# A minibinder against bacterial carbon monoxide dehydrogenase

Target sequence: MKIEGSYTFQAPREKVWTALLDPQIIAQCVPGCEGLKEVGPDQYEATMKIGIASVQGAYKGKIRIKDKRAPEHYVLSGEGTGGPGFMQGDVAIDLTEENGKTILKYSAEPKIGGLIAGLGQRMLGGVAKMMVEQFFKKVESLV

Starting binder: SPSFELLKDAQKQFYKLMSLDDQLEKIKKKKGEKAVKKAVKKLMKEYSKVMRKYGLSDEEIKKFKKNVRKLYKSVLKKQ

The two are predicted to dock like this:
């Protein structure tokens, strides 16, 4: 499946760039994330705890930031894994500035396998787009 | 296009699915095997509703349910 869209931040591009690449801000914007552990240059691991109030389940994620051209472009390479499945892919992110605002354009073609793939590409595509937009909205609140 | 509430329901089911084996193992340890079976039955109802609203066929939903049952039986076999 292919995912693409845009988000407009009410902030200058350099502020948006700094926030998007800050692992402490990233961790605050990922649901259930308890922080990013740096495991190499621009490489992070995280555990997400999601579930029912009295019992939580966990899954793991890894990200790498690559192809940086500050303050206008980078690629976020990511994967999420749990027992019943996986999701992995690269998200290309491009920033432009207009009238003191930042326009972010993103595109990805993630690979999804295991039990999760059974949810179907339409459902998974909608969820992924919602999660990306929720992430950018939270980042904006911290800029 | 799907409603905001349908997308939120789908997001919730996605997160539950990503951590389902871990959640079921924790339920087994805290509350036992009967609680695992009850949790799976409830989750399968929730998944079916959302999947059907997204246009998955009865056959696709049946296949998904069969695979969820395989997962929870694996959880029940662990010591």
């Amino acid at each position: 499946m292919k995912i693409e869209g845009s988000y407009t931040f009410q902030a200058p591009r350099e502020k948006v760039w700094t926030a998007l690449l800050d692992p402490q801000i990233i961790a605050q914007c990922v649901p259930g994330c308890e922080g990013l552990k740096e495991v190499g240059p621009d490489q992070y691991e995280a555990t997400m705890k999601i579930g029912i109030a009295s019992v939580q389940g966990a899954y793991k994620g890894k990200i790498r930031i690559k192809d940086k051209r500050a303050p206008e472009h980078y690629v976020l390479s990511g994967e999420g894994t749990g027992g019943p499945g996986f999701m992995q892919g690269d998200v290309a992110i491009d920033l432009t500035e207009e009238n003191g605002k930042t326009i972010l354009k993103y595109s990805a073609e993630p690979k999804i396998g295991g039990l999760i793939a059974g949810l179907g590409q339409r459902m998974l595509g909608g969820v992924a787009k919602m999660m990306v937009e929720q992430f950018f909205k939270k980042v904006e609140s911290l800029v | 296009s799907p409603s905001f509430e349908l997308l939120k329901d789908a997001q919730k089911q996605f997160y539950k699915l990503m951590s389902l084996d871990d959640q079921l193992e924790k339920i087994k340890k805290k509350k036992g095997e009967k609680a695992v079976k009850k949790a799976v039955k409830k989750l399968m109802k929730e998944y079916s509703k959302v999947m059907r609203k997204y246009g998955l066929s009865d056959e696709e939903i049946k296949k998904f349910k069969k695979n969820v049952r395989k997962l929870y039986k694996s959880v029940l076999k662990k010591q």

Every structure and every verdict on binding below came from prediction, and none was measured.

## Around target Met123 and Leu119

The first mutant, Tyr54Val in the binder's second helix, left predicted affinity about where it was. The tyrosine had rested against target Arg122 and Met123, and the shorter valine reached only Met123. Binder Pro2 and Leu6 also came onto that methionine, while some helix 1 contacts with the target's helices slipped. The gains and losses may have cancelled, and the starting design remained the incumbent.

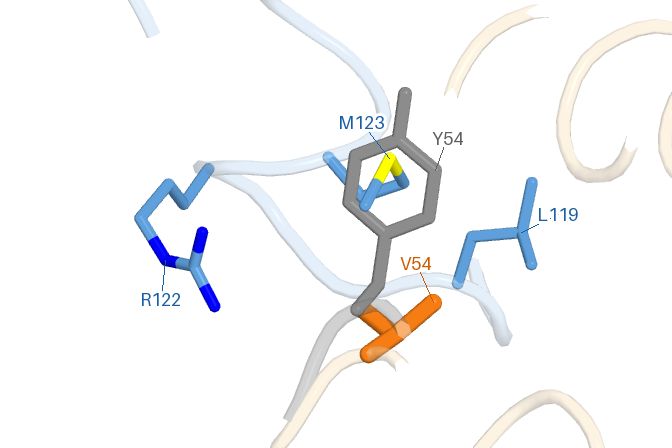
Tyr54Val beside target Leu119, Arg122 and Met123, with the old side chain in gray, the new one in orange and target residues in blue. Throughout, dashed lines are the polar contacts of just the one model drawn; the text goes by what most predictions agree on, which may be fewer bonds.

Leu17His, in helix 1, was predicted to bind far worse and was dropped. The leucine had sat against target Leu115, Ile116 and Leu119, a wholly aliphatic patch, and with histidine the binder could no longer be placed reliably. A polar ring there would probably give up water without finding hydrogen-bond partners in return.

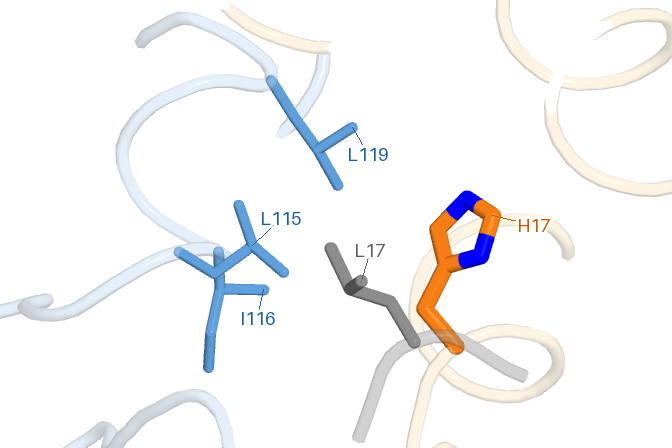
Leu17His, laid onto the earlier design's pose, with target Leu115, Ile116 and Leu119.

## Along helix 1 and across to helix 3

With Leu7Lys + Gln11Met + Asp22Pro, predicted affinity rose sharply, and this mutant became the incumbent. Binder Lys7 kept the leucine's contact with target Met130 but let go of Gly126. Met11 gave up the glutamine's hydrogen bond to target Gln134 and still lay on Val127, Met130 and Met131, a greasy surface that should suit a flexible, nonpolar side chain.

Further along, binder Asp22 had touched target Gly57 and hydrogen-bonded to the Ala58 backbone, whereas Pro22 leaned on Val55. Nearby, binder Met18 gained a contact with target Ile50 and a backbone hydrogen bond to Tyr59. The helix seems to have settled differently against the target's strands, though no single replacement can be given the credit.

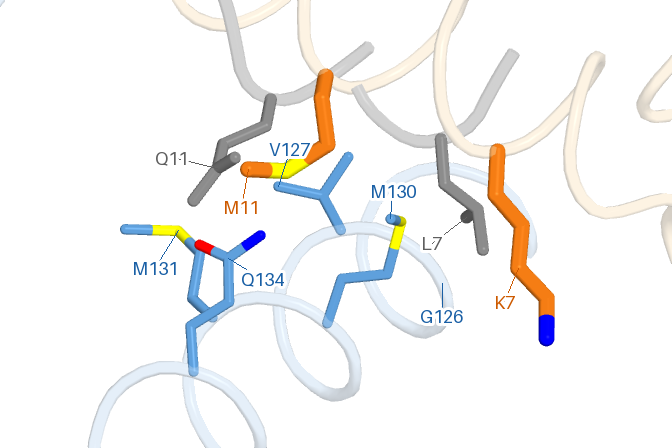
Gln11Met and Leu7Lys with target Gly126, Val127, Met130, Met131 and Gln134.

Asn67Gly + Leu71Phe, both in helix 3, came out ahead in the prediction and took over as incumbent. Binder position 67 only grazed target Leu115, before and after. Leu71 had also just brushed Leu115, but the phenylalanine lay against it and extended to Gly83 and Pro84 in a target loop. Aromatic rings sit well on proline and on the exposed backbone of glycine, so the added reach is the likelier explanation, although the replacements were not separated.

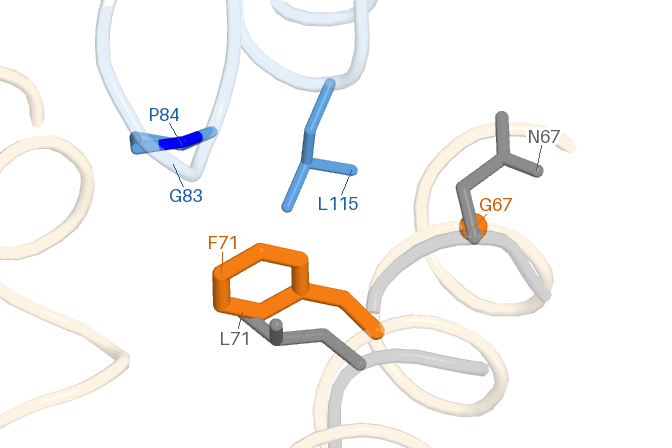
Leu71Phe and Asn67Gly with target Gly83, Pro84 and Leu115.

## The middle of helix 1 and its surroundings

Tyr15Lys made no appreciable difference to predicted binding, so the incumbent stayed. The binder's tyrosine had covered target Ile50, Gly51 and Ile52, and lysine held on to Gly51 and Ile52. Its long aliphatic stem could presumably stand in for much of the ring.

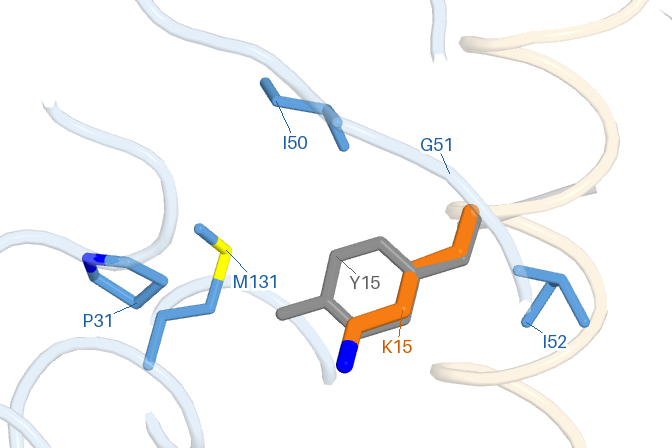
Tyr15Lys with target Ile50, Gly51 and Ile52, along with Pro31 and Met131.

The prediction for Tyr15Lys + Asp21Glu + Leu56Asn was level with the incumbent's, and the mutant was set aside. Lys15 behaved as before. Binder position 21 skimmed target Gly83 with either acid, and loop position 56 stayed in faint contact with target Leu119 and Gly120. Both lay at the fringe, where polar side chains can probably remain solvated.

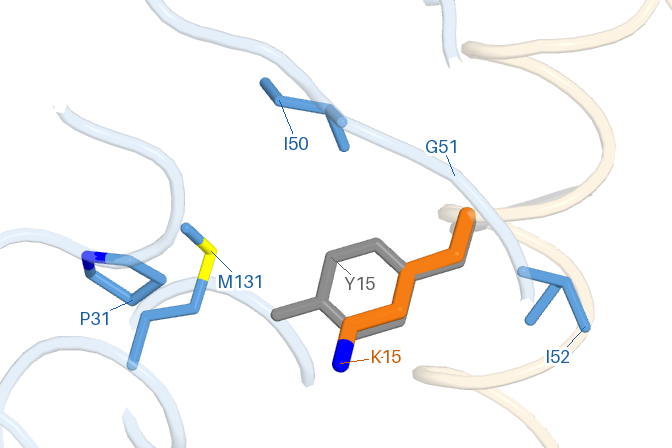
Tyr15Lys, from the triple mutant, near target Pro31, Ile50, Gly51, Ile52 and Met131.

Gln13Met + Ser74Lys was predicted to bind about as well as the incumbent and was not kept. Binder Gln13 had hardly met target Met123, and the methionine made a proper contact with Leu119. Position 74 had no consistent partner on the target in either form. An extra hydrophobic contact, then, did not guarantee a predicted gain.

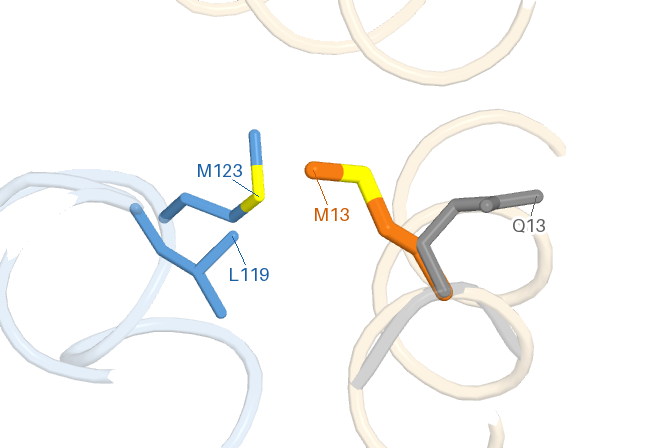
Gln13Met with target Leu119 and Met123.

Nor did predicted affinity move with Tyr15Lys + Gln23Tyr, which left the incumbent in place. Lys15 again lay on target Gly51 and Ile52. Binder Gln23 had rested on target Val55, and the tyrosine, despite its size, only brushed it. Added bulk helps little unless it points at the target.

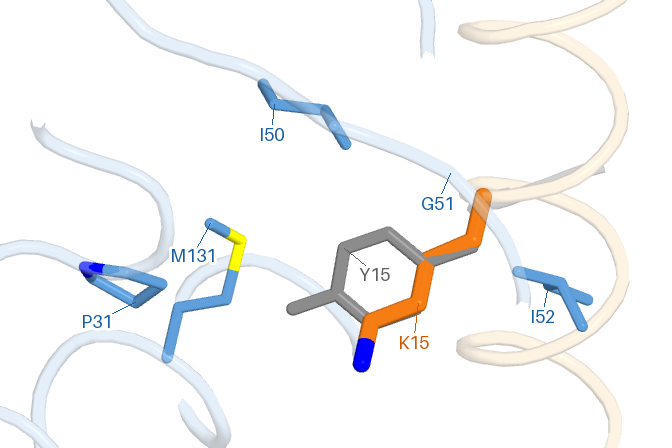
Tyr15Lys, from the double mutant, with target Ile50, Gly51, Ile52 and nearby Pro31 and Met131.

Leu17Phe was predicted to bind worse and was discarded. The ring retained the leucine's contacts with target Leu115, Ile116 and Leu119 and added Pro84, but binder Phe14 lost touch with target Met131. The larger, flatter side chain may have nudged the helix out of its best fit. Together with the histidine result, this suggested that shape mattered here as well as hydrophobicity.

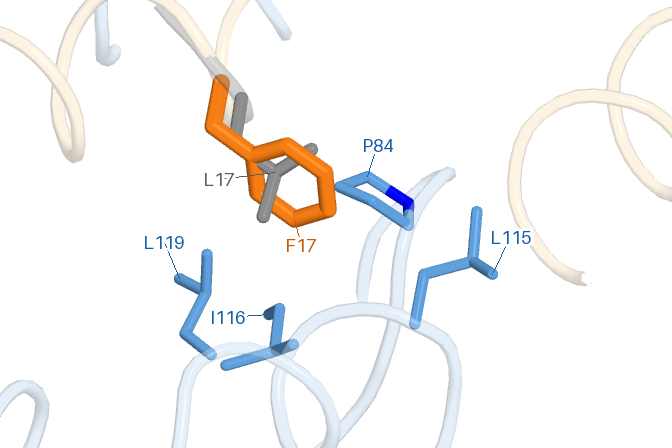
Leu17Phe with target Pro84, Leu115, Ile116 and Leu119.

Predicted affinity fell steeply with Lys12Tyr + Leu17Gly, and the incumbent stood. No dependable bound arrangement emerged. Binder Lys12 had made only glancing contact with target Ile52, whereas Leu17 had been seated on the aliphatic patch. Glycine would leave that patch uncovered and could loosen the helix, making it the stronger suspect, though the tyrosine was not tested alone.

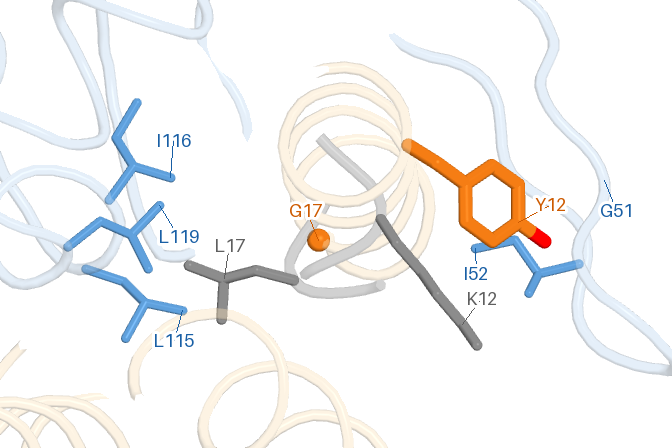
Leu17Gly and Lys12Tyr with target Gly51, Ile52, Leu115, Ile116 and Leu119.

## From target Met130 to the strands

Met11Arg + Lys26Gln came out even in the prediction and was not adopted. Binder Arg11 kept target Met130, lost Val127 and Met131, and formed a hydrogen bond to Gln134, the partner of the original glutamine. Position 26 stayed marginal, just reaching target Val55. Position 11 apparently could trade nonpolar contact for a polar one, so methionine was not uniquely suited to it.

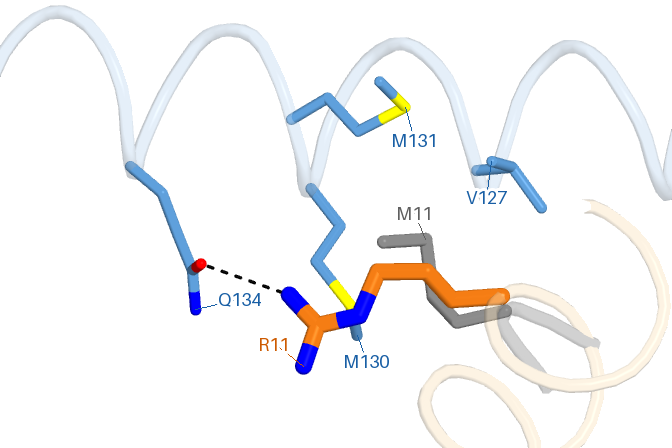
Met11Arg with target Val127, Met130, Met131 and Gln134.

Lys7Gln + Ser19Ala was predicted neither to stabilize nor to destabilize the complex, and the incumbent was retained. Binder Gln7 lay on target Met130 as the lysine had, and Ala19 reproduced the serine's contacts with target Val55 and Gln56. Neither the charge at 7 nor the hydroxyl at 19 seemed necessary.

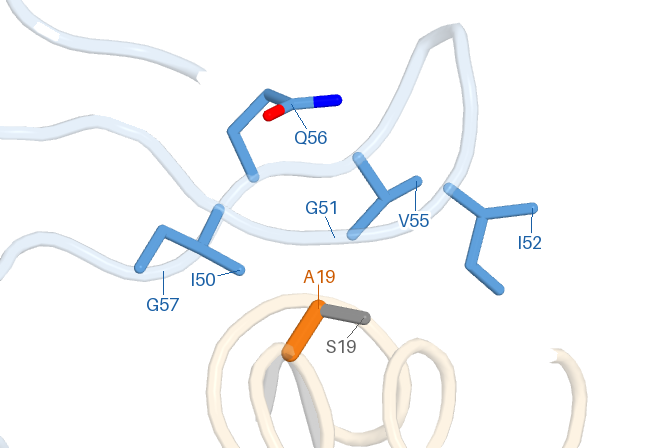
Ser19Ala beside target Val55, Gln56 and Gly57, with Ile50 through Ile52.

Ser19Lys came out far behind in the prediction and was rejected. The lysine left target Val55 and Gln56 for Ile50 and Gly51, and binder Tyr15 lost its hold on those same residues. Binder Lys16 also came away from target Ile52. A space that accepted serine or alanine was probably too tight for a long side chain, forcing its neighbours to rearrange.

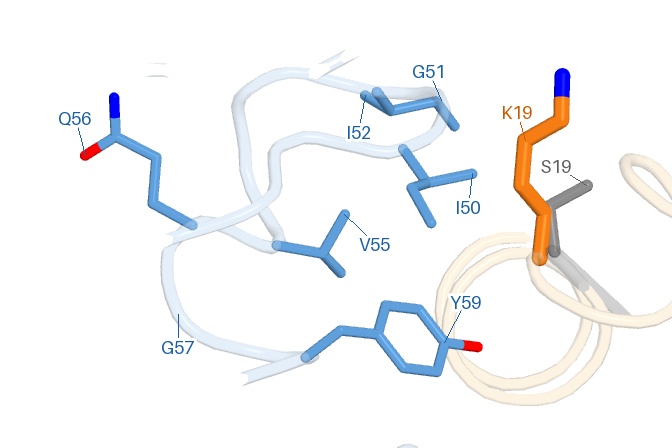
Ser19Lys among target Ile50, Gly51, Ile52, Val55, Gln56, Gly57 and Tyr59.

## Target Leu115 and the edges of the interface

Phe71Ser was predicted to destabilize the complex severely, so the binder kept its phenylalanine. The ring had spanned target Gly83, Pro84 and Leu115, whereas serine touched Gly114 and hydrogen-bonded to the Leu115 backbone. The binder also shifted, with Ala10 leaving target Met123 and Tyr15 leaving Gly51. The new hydrogen bond evidently could not replace the broad nonpolar surface, which may have helped set the whole binder's orientation.

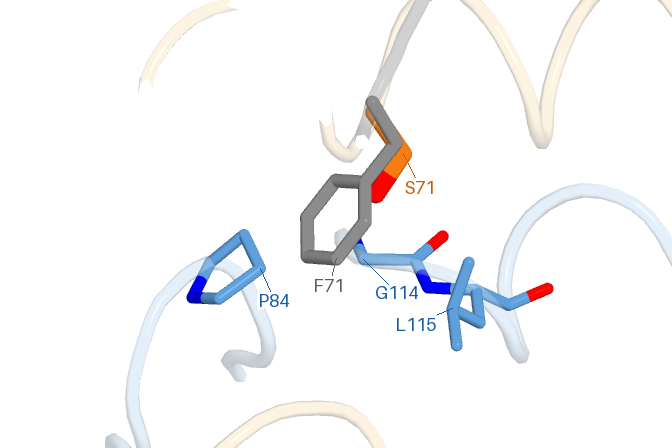
Phe71Ser, with the old binder laid onto the new pose, near target Pro84, Gly114 and Leu115.

Predicted binding was essentially unchanged by Lys26Ser, and the incumbent carried on. The binder's lysine had only skimmed target Ser54 and Val55, and serine made no lasting contact. As with glutamine earlier, there seemed to be little to lose at this position.

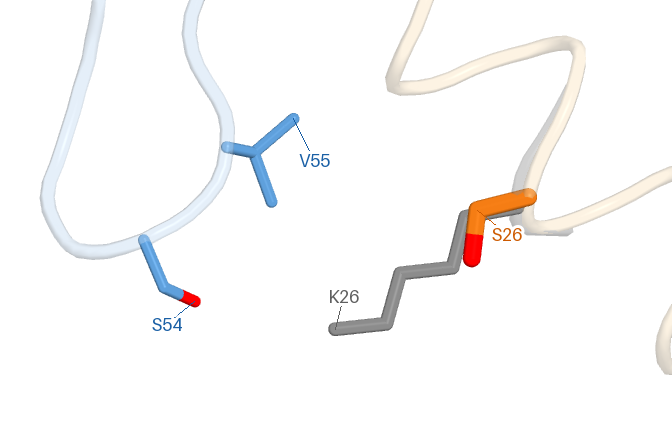
Lys26Ser with target Ser54 and Val55.

Asp21Leu + Leu56Val was predicted to bind much worse and went no further. Binder Asp21 had been at the edge of target Gly83, and the leucine moved onto Pro84 and Leu115, which binder Phe71 covered in the incumbent. Val56 lost the faint contacts with target Gly118 through Gly120. Elsewhere, binder Ala10 left target Met123 and Phe14 left Leu124. Since glutamate at 21 and asparagine at 56 had been tolerated, the new leucine may have drawn the binder into a poorer fit, but the valine cannot be excluded.

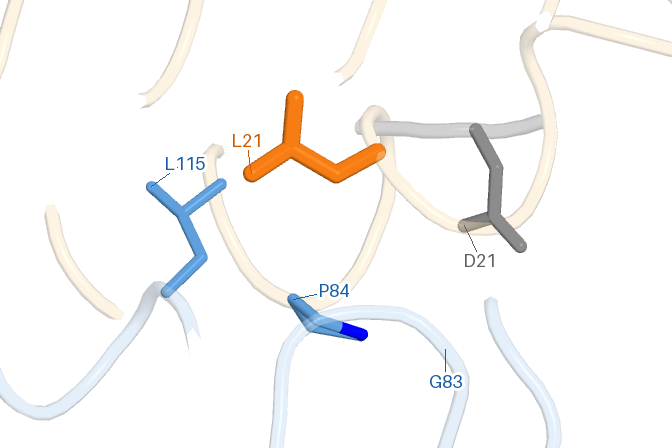
Asp21Leu with target Gly83, Pro84 and Leu115.

Tyr47Thr, in helix 2, raised predicted affinity and gave a new incumbent. The tyrosine had made no consistent contact with the target, and threonine only grazed Leu119. Binder Phe14 gained target Ile116, while Ser19 lost Val55. These small changes do not really explain the result, though removing the ring may have let the binder's helices settle more favorably.

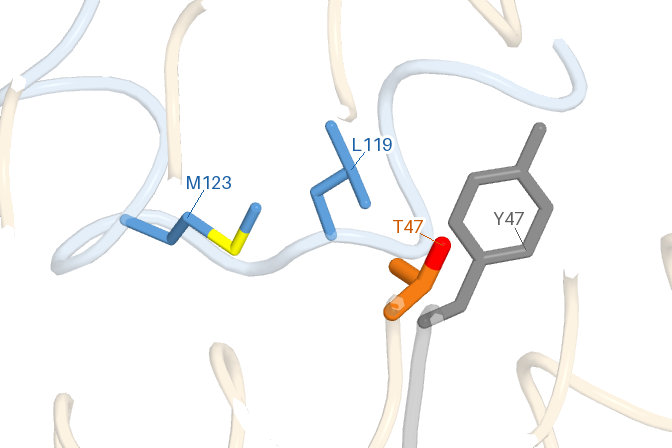
Tyr47Thr with target Leu119 and Met123.

With Ser19Gly + Lys73Asn, predicted affinity dropped a long way, and neither replacement was kept. Binder Ser19 had rested on target Gln56, while glycine scarcely reached Gly57. Position 73 was away from the target throughout. Binder Met18 lost its backbone hydrogen bond to target Tyr59, and Leu17 lost Ile116. Glycine was not isolated, but its flexibility and lack of a side chain could have unsettled this turn of helix, which had tolerated alanine.

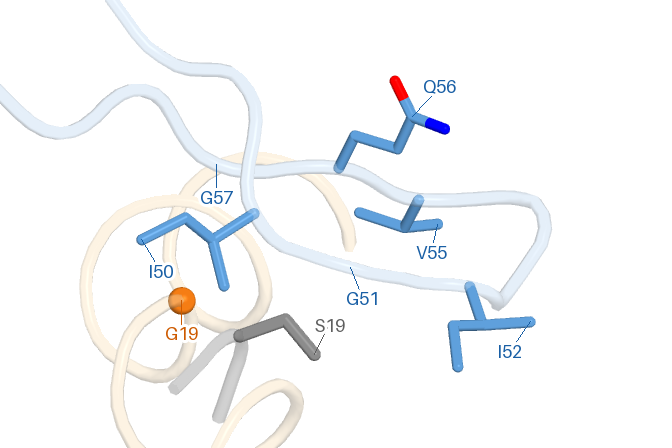
Ser19Gly with target Val55, Gln56 and Gly57, alongside Ile50 through Ile52.

Leu17Glu + Leu20Glu + Phe71Leu fell far behind the incumbent in the prediction and was also discarded. Its placement was too uncertain to yield contacts. Binder Leu17, Phe71 and, more lightly, Leu20 had all touched target Leu115. The mutant brought acidic side chains to that nonpolar patch and removed the aromatic ring at the same time. Each change could have been costly, and their shares cannot be separated.

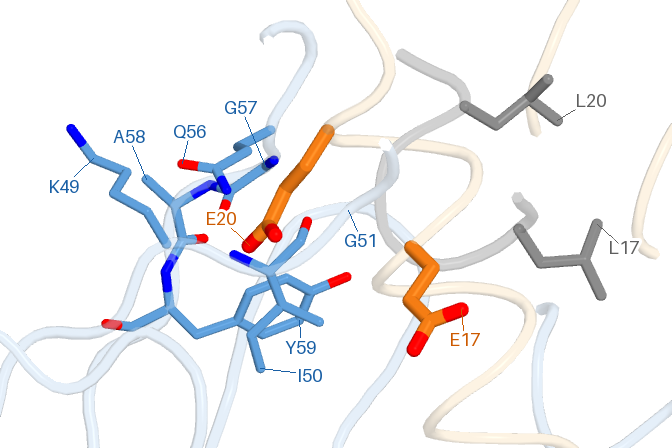
Leu17Glu and Leu20Glu, laid onto the earlier design's pose, with target Lys49 through Gly51 and Gln56 through Tyr59.

## What the target wants from a binder

The best design carried Leu7Lys + Gln11Met + Asp22Pro + Tyr47Thr + Asn67Gly + Leu71Phe. It was predicted to bind far better than the starting binder, with a confidently modelled interface.

Final binder: SPSFELKKDAMKQFYKLMSLDPQLEKIKKKKGEKAVKKAVKKLMKETSKVMRKYGLSDEEIKKFKKGVRKFYKSVLKKQ

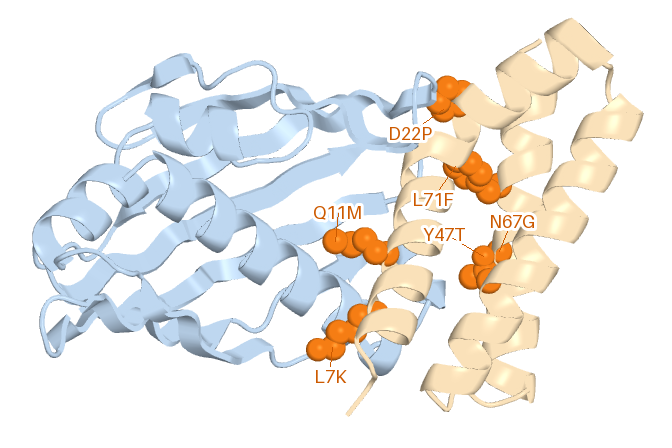
The whole final complex, with the target in pale blue, the binder in pale orange and the side chains that differ from the start as orange spheres.

The predictions favor well-fitted nonpolar cover for target Leu115, Ile116 and Leu119. Leucine at binder position 17 did this best, ahead of both the polar and the aromatic rings tried there. They also favor phenylalanine at 71, reaching from Leu115 to the target's Gly83 and Pro84. Binder Phe14 and Met18 extended the hydrophobic contact toward target Met131 and Tyr59, while Ala10, Val50, Met51, Phe64 and Val68 lay on the target's helical surface. None of these was replaced, so their importance is inferred from contacts alone.

Against the target's strands, the predictions favor a small side chain at binder position 19, serine or alanine, and the Met18 backbone hydrogen bond to Tyr59 seems worth preserving. Proline at 22 arrived with a large predicted gain but was never tested alone. Threonine was favored over tyrosine at 47, for unclear reasons. Positions 7, 11, 15 and 26 were more forgiving and accepted polar or charged residues.

The predictions argue against putting polar side chains on the Leu115 patch, stripping away the bulk at 17 or 71, and crowding position 19. With less certainty, they also disfavor glycine at 17 or 19 and leucine at 21. Several mutants gained a contact and still came out behind, so a new contact should be judged by what it does to the fit of the rest of the binder.